Interviewer: The target is an Activator of Hsp90 ATPase 1 family protein from Microcella.

Target sequence: MGPQSSLTDMTDVSPSGFRSVRDIAATPERVWEVLTTPSAFATWFGTDDASIDQRDTVMFELAGAEANGCSLTLSQTGGGLDADGYAQAAAGWAGFVDVIERLAAG

Starting minibinder: SDEDIEKLLDALENGEAEIAYFIPIKNKDGDEAYLLSVKYYDEDDGKNKLFLFRFDELDIDDFDDEDELDDYLKDVAYKYLKNKLDEDLDEYLQ

Structure prediction before any mutation:
């Protein structure tokens, strides 16, 4: 069993943006397919109202992890919000990533 | 980060970035807005990267085919990112 970190170890929020990392039990290729396929996007993106501020840039990065897993890094930056705003954005995006993870596993 | 922006700008210039999806939505005022997704593979760090943008105003009604629209959308993304990079530089230099 791997170590478990606190909630604050997986997400970093600041006045200038947020950055989250999540380990997903699916291959990077499968996660990438879910991120980039329009029909999959329509499934995972529709769980929150206001996930992207037009003043910000959202970026995903994928890296391979152990046992054919995937490390997904998600960031939203641009300085259009404040720390409370980015904390709310991170929470909304966490919901999207939950769906991405289920689709990739499944 | 400015480094990530510069890398995507280079990928757009070199024809190495592709649009993954482009989806019309409504903004909070009920006006048209758009989500644009641009992907590229970063050979320097070996990672697939996806950028997602929201634009509140685009003039897309005059395009006859998808390839012309895709070229326009890549240009929109390029100009947006170039402006963001220039704004960051101005703040640093001020």
């Amino acid at each position: 069993m791997g170590p478990q970190s606190s909630l604050t170890d997986m997400t970093d929020v600041s006045p200038s943006g947020f950055r989250s990392v999540r380990d997903i039990a699916a291959t990077p290729e499968r996660v990438w397919e879910v991120l980039t396929t329009p029909s999959a996007f329509a499934t995972w993106f529709g769980t929150d109202d206001a996930s992207i501020d037009q003043r910000d840039t959202v970026m995903f990065e994928l890296a391979g992890a152990e046992a054919n897993g995937c490390s997904l890094t998600l960031s939203q930056t641009g300085g259009g919000l404040d720390a409370d705003g980015y904390a709310q954005a991170a929470a909304g995006w966490a919901g999207f990533v939950d769906v991405i993870e289920r689709l990739a596993a499944g | 980060s400015d480094e990530d922006i510069e890398k995507l700008l280079d990928a757009l210039e070199n024809g190495e970035a592709e649009i993954a999806y482009f989806i019309p939505i409504k903004n909070k005022d009920g006006d048209e807005a758009y989500l644009l997704s641009v992907k590229y593979y970063d050979e320097d760090d070996g990672k697939n990267k996806l950028f997602l943008f929201r634009f509140d105003e685009l003039d897309i009604d005059d395009f006859d085919d998808e390839d012309e629209l895709d070229d326009y959308l890549k240009d929109v993304a390029y100009k947006y990112l170039k402006n963001k990079l220039d704004e960051d530089l101005d703040e640093y230099l001020q």

Designer: All structures and binding outcomes here are computed predictions, not assay results.

Interviewer: Is the binder expected to keep, gain or lose binding with the mutations Lys28His and Asp56Asn?

Designer: It is expected to keep it, so the start remains the working design. Both sit in loops. His28 rests against target Asp49, and Asn56 hydrogen-bonds to target Gln54, which the aspartate only touches, without evident benefit.

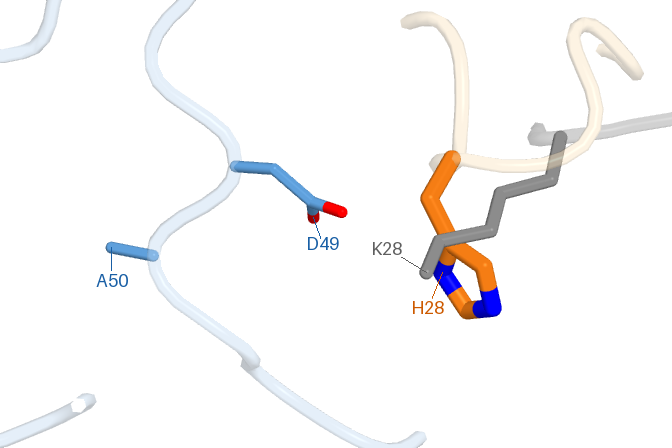
Lys28His near target Asp49 and Ala50, with the old side chain gray, the new one orange and target residues blue. Dashes in these pictures mark polar contacts in a single prediction; only those that persist from model to model count as bonds in the text.

Interviewer: Do Lys28Val and Asn48Met give better affinity than the working design has?

Designer: No, predicted affinity is about equal, and neither is kept. Val28 only grazes the target. In strand 3, Met48 preserves asparagine's contact with target Trp32 and its backbone hydrogen bond to target Leu62.

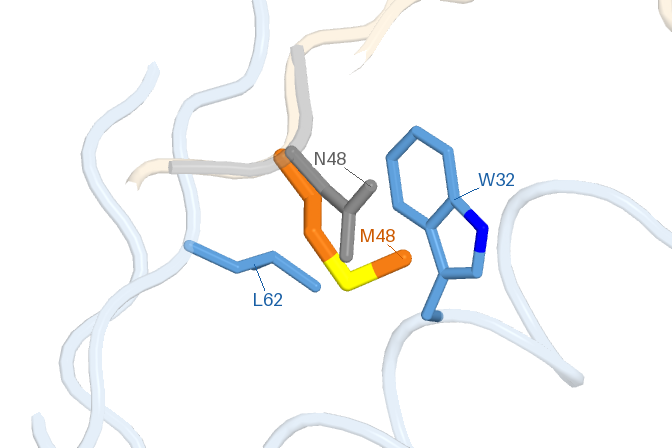
Asn48Met beside target Trp32 and Leu62.

Interviewer: Suppose Ala20Ile is introduced. What happens to binding?

Designer: It is predicted to weaken, so alanine stays. The larger strand 1 side chain leans on target Thr36, but binder Tyr21 loses target Pro38. The added bulk may displace its neighbor.

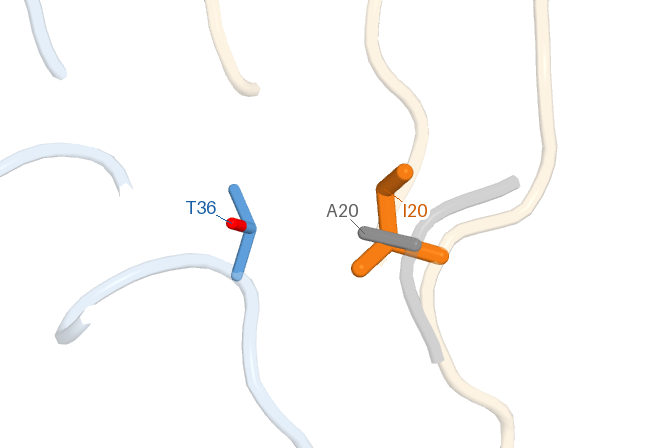
Ala20Ile beside target Thr36.

Interviewer: Is Ser1Glu something I'd regret ordering?

Designer: Not really; modelled binding is unchanged, and serine stays. Neither residue makes a lasting target contact from this end of the chain.

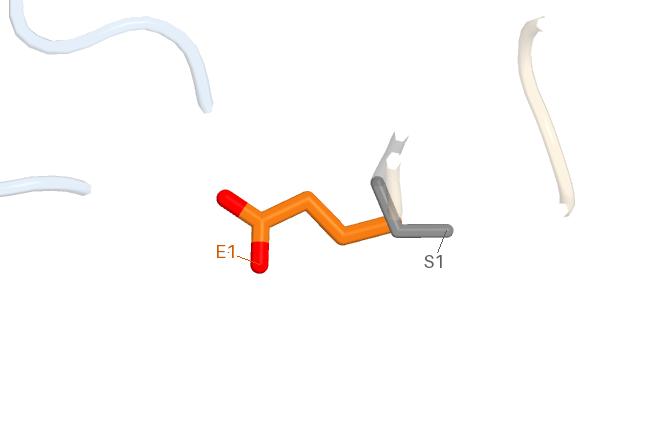
Ser1Glu, with no target residue close enough to draw.

Interviewer: In this round, do Asn48Asp and Leu52Ser keep, gain or lose binding?

Designer: They are predicted to lose a great deal, and are dropped. Asp48 loses the backbone bond to target Leu62. Ser52, also in strand 3, still pairs with the backbone of target Val58 but gives up leucine's hydrophobic packing against target Ile52 and Val58. Either mutation could be responsible.

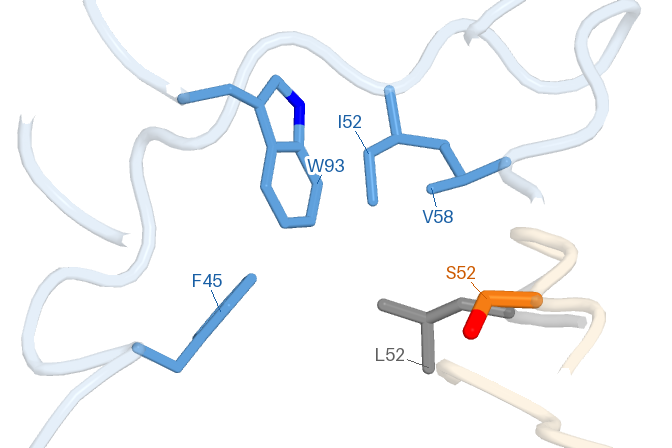
Leu52Ser among target Phe45, Ile52, Val58 and Trp93.

Interviewer: Does Asn48Asp with Lys39Asn give better affinity?

Designer: No, computed affinity is far poorer, so both go. Asp48 and strand 2's Asn39 still meet target Trp32, but binder Tyr21 loses its hydrogen bond to the backbone of target Leu35. Asp48 is common to both large losses, making it suspect, though it isn't isolated.

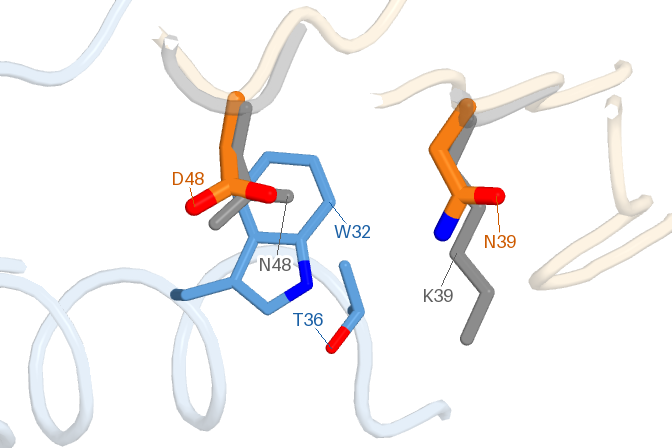
Asn48Asp and Lys39Asn near target Trp32 and Thr36.

Interviewer: Suppose Leu52Val and Tyr80Lys go in. What follows?

Designer: Little predicted change, and neither is adopted. Val52 loses target Ile52 but still nestles against target Val58, which may be enough hydrophobic contact. In helix 2, Lys80 retains tyrosine's hydrogen bond to the backbone of target Gln54.

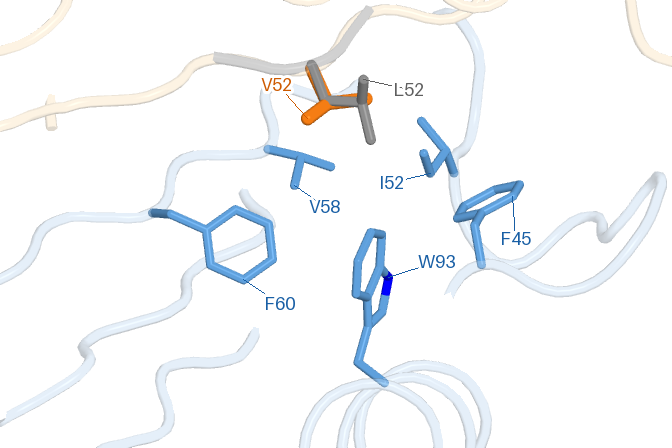
Leu52Val among target Phe45, Ile52, Val58, Phe60 and Trp93.

Interviewer: Would I regret ordering Leu50Val with Asp56His?

Designer: Probably; predicted binding worsens, so they are discarded. Strand 3's Leu50 lies against target Trp32, Leu35 and Phe60, and the shorter valine no longer reaches that leucine. This may outweigh the hydrogen bond His56 adds to target Gln54.

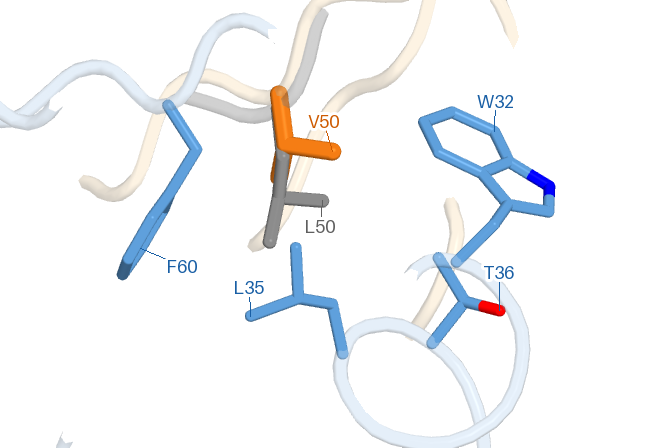
Leu50Val among target Trp32, Leu35, Thr36 and Phe60.

Interviewer: Should I expect Leu52Met with Arg54Gln to keep, gain or lose binding?

Designer: A gain is predicted, and both enter the working design. Met52 trades target Ile52 for target Phe41, Phe60 and Trp93, while holding target Val58. Its long, flexible side chain plausibly suits this aromatic pocket. Further along the strand, binder Gln54 keeps arginine's hydrogen bond to the backbone of target Ile52. The two contributions can't be separated.

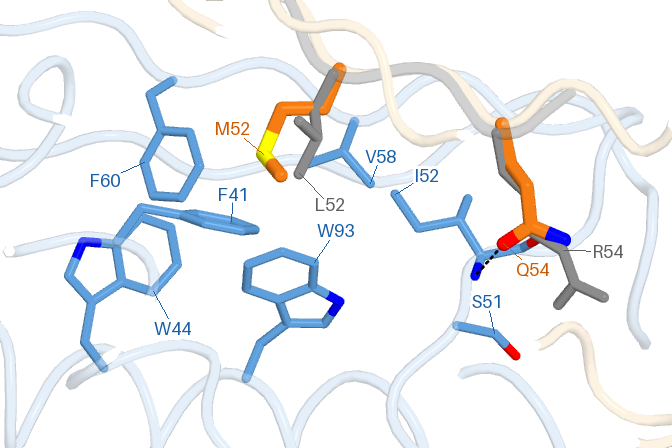
Leu52Met and Arg54Gln with target Phe41, Ile52, Val58, Phe60 and Trp93.

Interviewer: Do Ile23Leu and Gln54Glu improve on that affinity?

Designer: No, it is computed to be about equal, so neither stays. In strand 1, Leu23 touches target Phe41 as isoleucine does, and Glu54 reproduces glutamine's contacts with target Ile52.

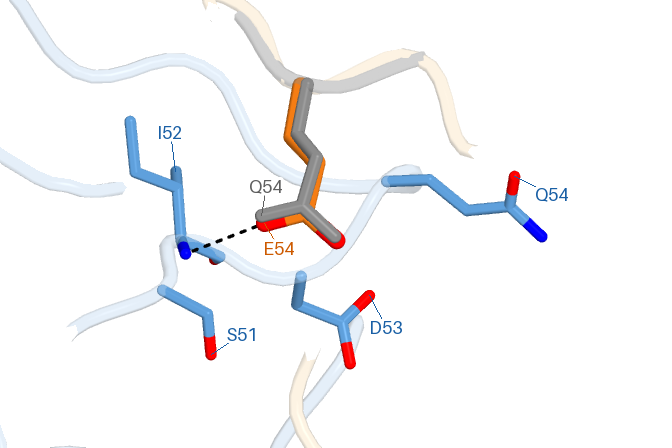
Gln54Glu near target Ser51, Ile52, Asp53 and Gln54.

Interviewer: What if the binder takes Leu35Gln and Met52Tyr?

Designer: Predicted binding weakens sharply, and both are rejected. In strand 2, Gln35 keeps target Phe41 but loses target Phe45 and Ile52, while Tyr52 exchanges target Phe60 for Phe45. A polar amide may suit this greasy patch poorly, or the rigid ring may fit less well than methionine.

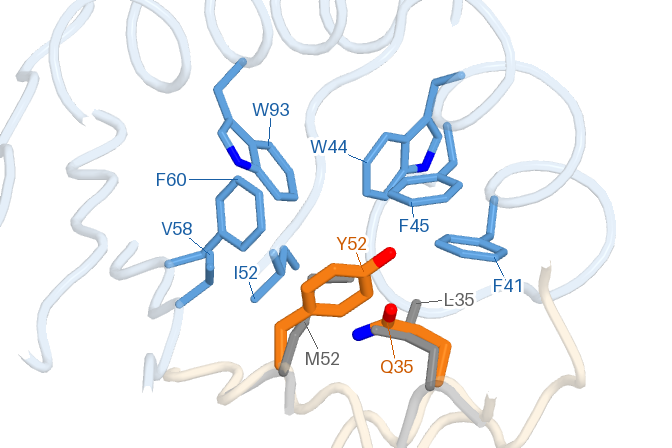
Met52Tyr and Leu35Gln with target Phe41, Phe45, Ile52, Phe60 and Trp93.

Interviewer: Are Leu50Ile and Phe51Tyr an order I'd regret?

Designer: Probably; modelled binding gets worse, and the working design stands. These strand 3 residues keep their contacts, with Ile50 adding target Thr36 and Tyr51 adding target Thr57. Binder Lys49 loses target Met59, but the contacts don't clearly explain the decline.

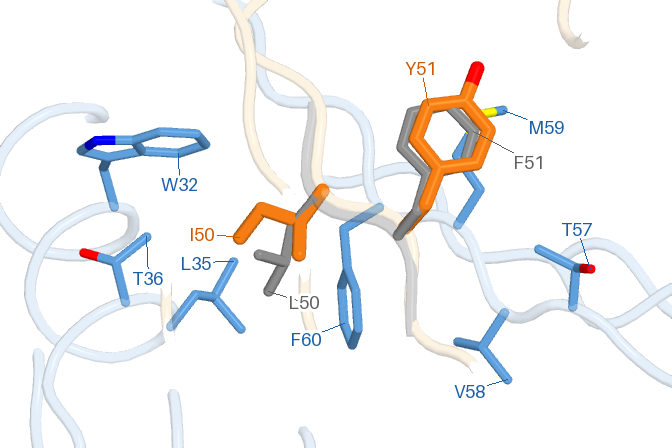
Leu50Ile and Phe51Tyr near target Trp32, Thr36, Thr57, Met59 and Phe60.

Interviewer: Is binding kept, gained or lost with Phe22Val and Asn48Arg?

Designer: Gained, the prediction says, and both carry forward. Arg48 retains target Trp32 and the backbone bond to target Leu62, and also reaches target Glu29. An acidic neighbor would fit arginine helping, methionine being neutral and aspartate hurting. Position 22, in strand 1, has no persistent target contact either way, though it could contribute indirectly.

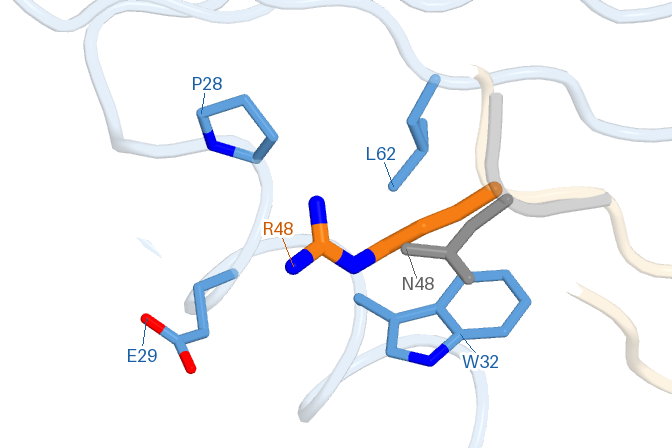
Asn48Arg beside target Pro28, Glu29, Trp32 and Leu62.

Interviewer: Does Ile23Ala with Gln54Glu give better affinity?

Designer: No, expected affinity is about equal, and both are set aside. Even alanine still meets target Phe41. Glu54 engages target Ile52 and Gln54, which the binder's glutamine now only brushes, to no clear advantage.

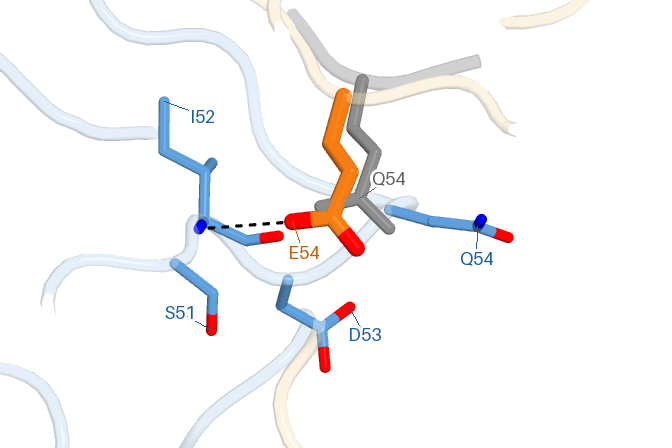
Gln54Glu alongside target Ser51, Ile52, Asp53 and Gln54.

Interviewer: Suppose the next round brings Leu50Tyr and Phe51Leu. What happens?

Designer: Computed binding falls steeply, so neither is retained. Tyr50 adds a hydrogen bond to the backbone of target Leu35, and Leu51 adds target Thr57, yet binder Met52 loses target Phe60. The bulky tyrosine may disturb nearby packing.

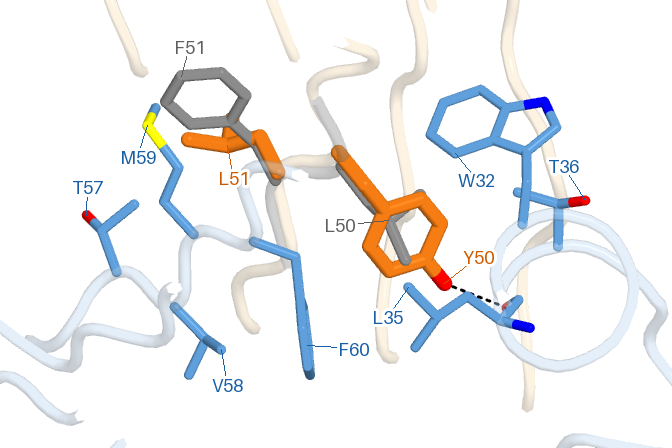
Leu50Tyr and Phe51Leu near target Trp32, Leu35, Thr57, Met59 and Phe60.

Interviewer: Would I be sorry to order Phe51Arg?

Designer: No, it improves predicted binding and joins the working design. Phenylalanine rests on target Met59, whereas arginine lies against target Thr57 and hydrogen-bonds to it. This mutation stands alone, so it earns the credit. The polar contact may be why, though binder Phe53 also gains contact with that threonine.

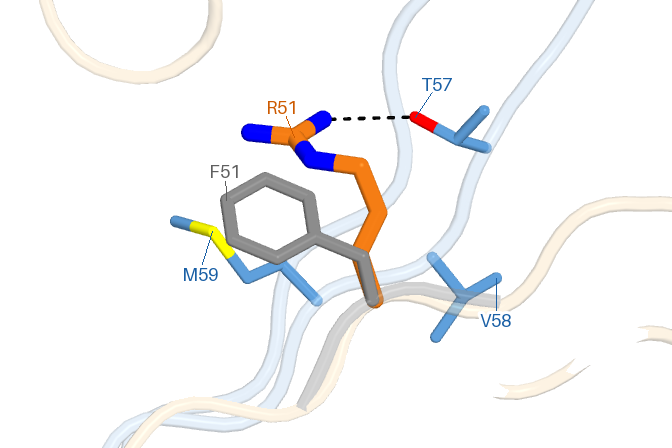
Phe51Arg beside target Thr57, Val58 and Met59.

Interviewer: Do Lys26Gln and Asp45Pro keep, gain or lose binding?

Designer: A large loss is predicted, and both are dropped. Position 26, in strand 1, only skims the target either way. Pro45 removes a negative charge near target Glu61, but binder Lys47 loses its salt bridge to that glutamate, and binder Asp4 leaves target Met59. Proline may distort the loop leading into strand 3.

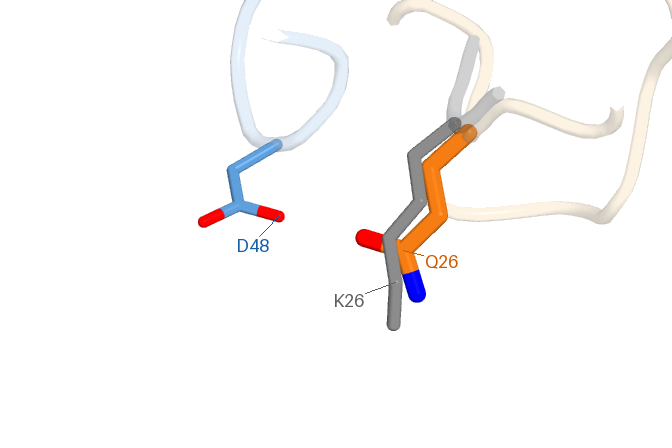
Lys26Gln near target Asp48.

Interviewer: Is affinity better with Lys28Gln and Gln54Phe?

Designer: No, it is modelled as far poorer, so neither is kept. Gln28 loses a faint touch on target Ser51. Phe54 meets target Ile52 and Val58, but its ring cannot hydrogen-bond to that isoleucine's backbone as glutamine does. The missing bond or the extra bulk may be costly.

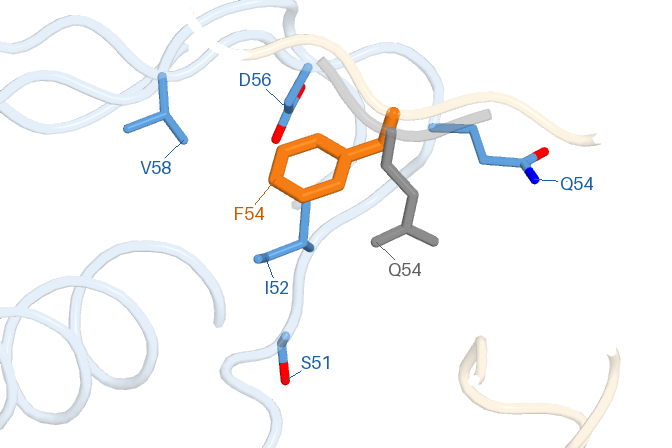
Gln54Phe among target Ser51, Ile52, Gln54, Asp56 and Val58.

Interviewer: Which design comes out best overall?

Designer: The one carrying Phe22Val, Asn48Arg, Phe51Arg, Leu52Met and Arg54Gln. It is predicted to bind far better than the start, with a confidently modelled interface.

Final sequence: SDEDIEKLLDALENGEAEIAYVIPIKNKDGDEAYLLSVKYYDEDDGKRKLRMFQFDELDIDDFDDEDELDDYLKDVAYKYLKNKLDEDLDEYLQ

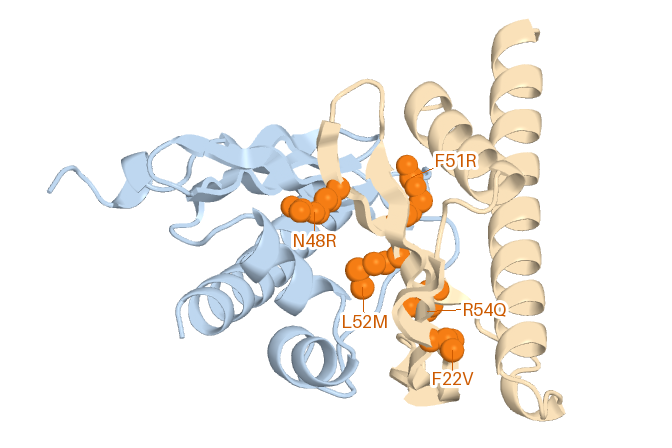
The final complex, with the target pale blue, the binder pale orange and side chains that differ from the start as orange spheres.

Interviewer: What does this target want from a binder?

Designer: The predictions favor a strand whose backbone pairs binder positions 48, 50 and 52 with target Leu62, Phe60 and Val58. Along it, they favor Arg48 for a salt bridge to target Glu29, Leu50 against target Trp32 and Leu35, Arg51 bonding to target Thr57, flexible Met52 in the aromatic pocket, and a polar residue at 54. Binder Tyr21 and Leu35 cover target Phe41, while binder Lys47 and Lys49 complement target Glu61.

They disfavor isoleucine at binder position 20. With less certainty, because the mutations come in pairs, they also argue against aspartate at 48, replacing Leu50, serine or tyrosine at 52, glutamine at 35, proline at 45 and phenylalanine at 54.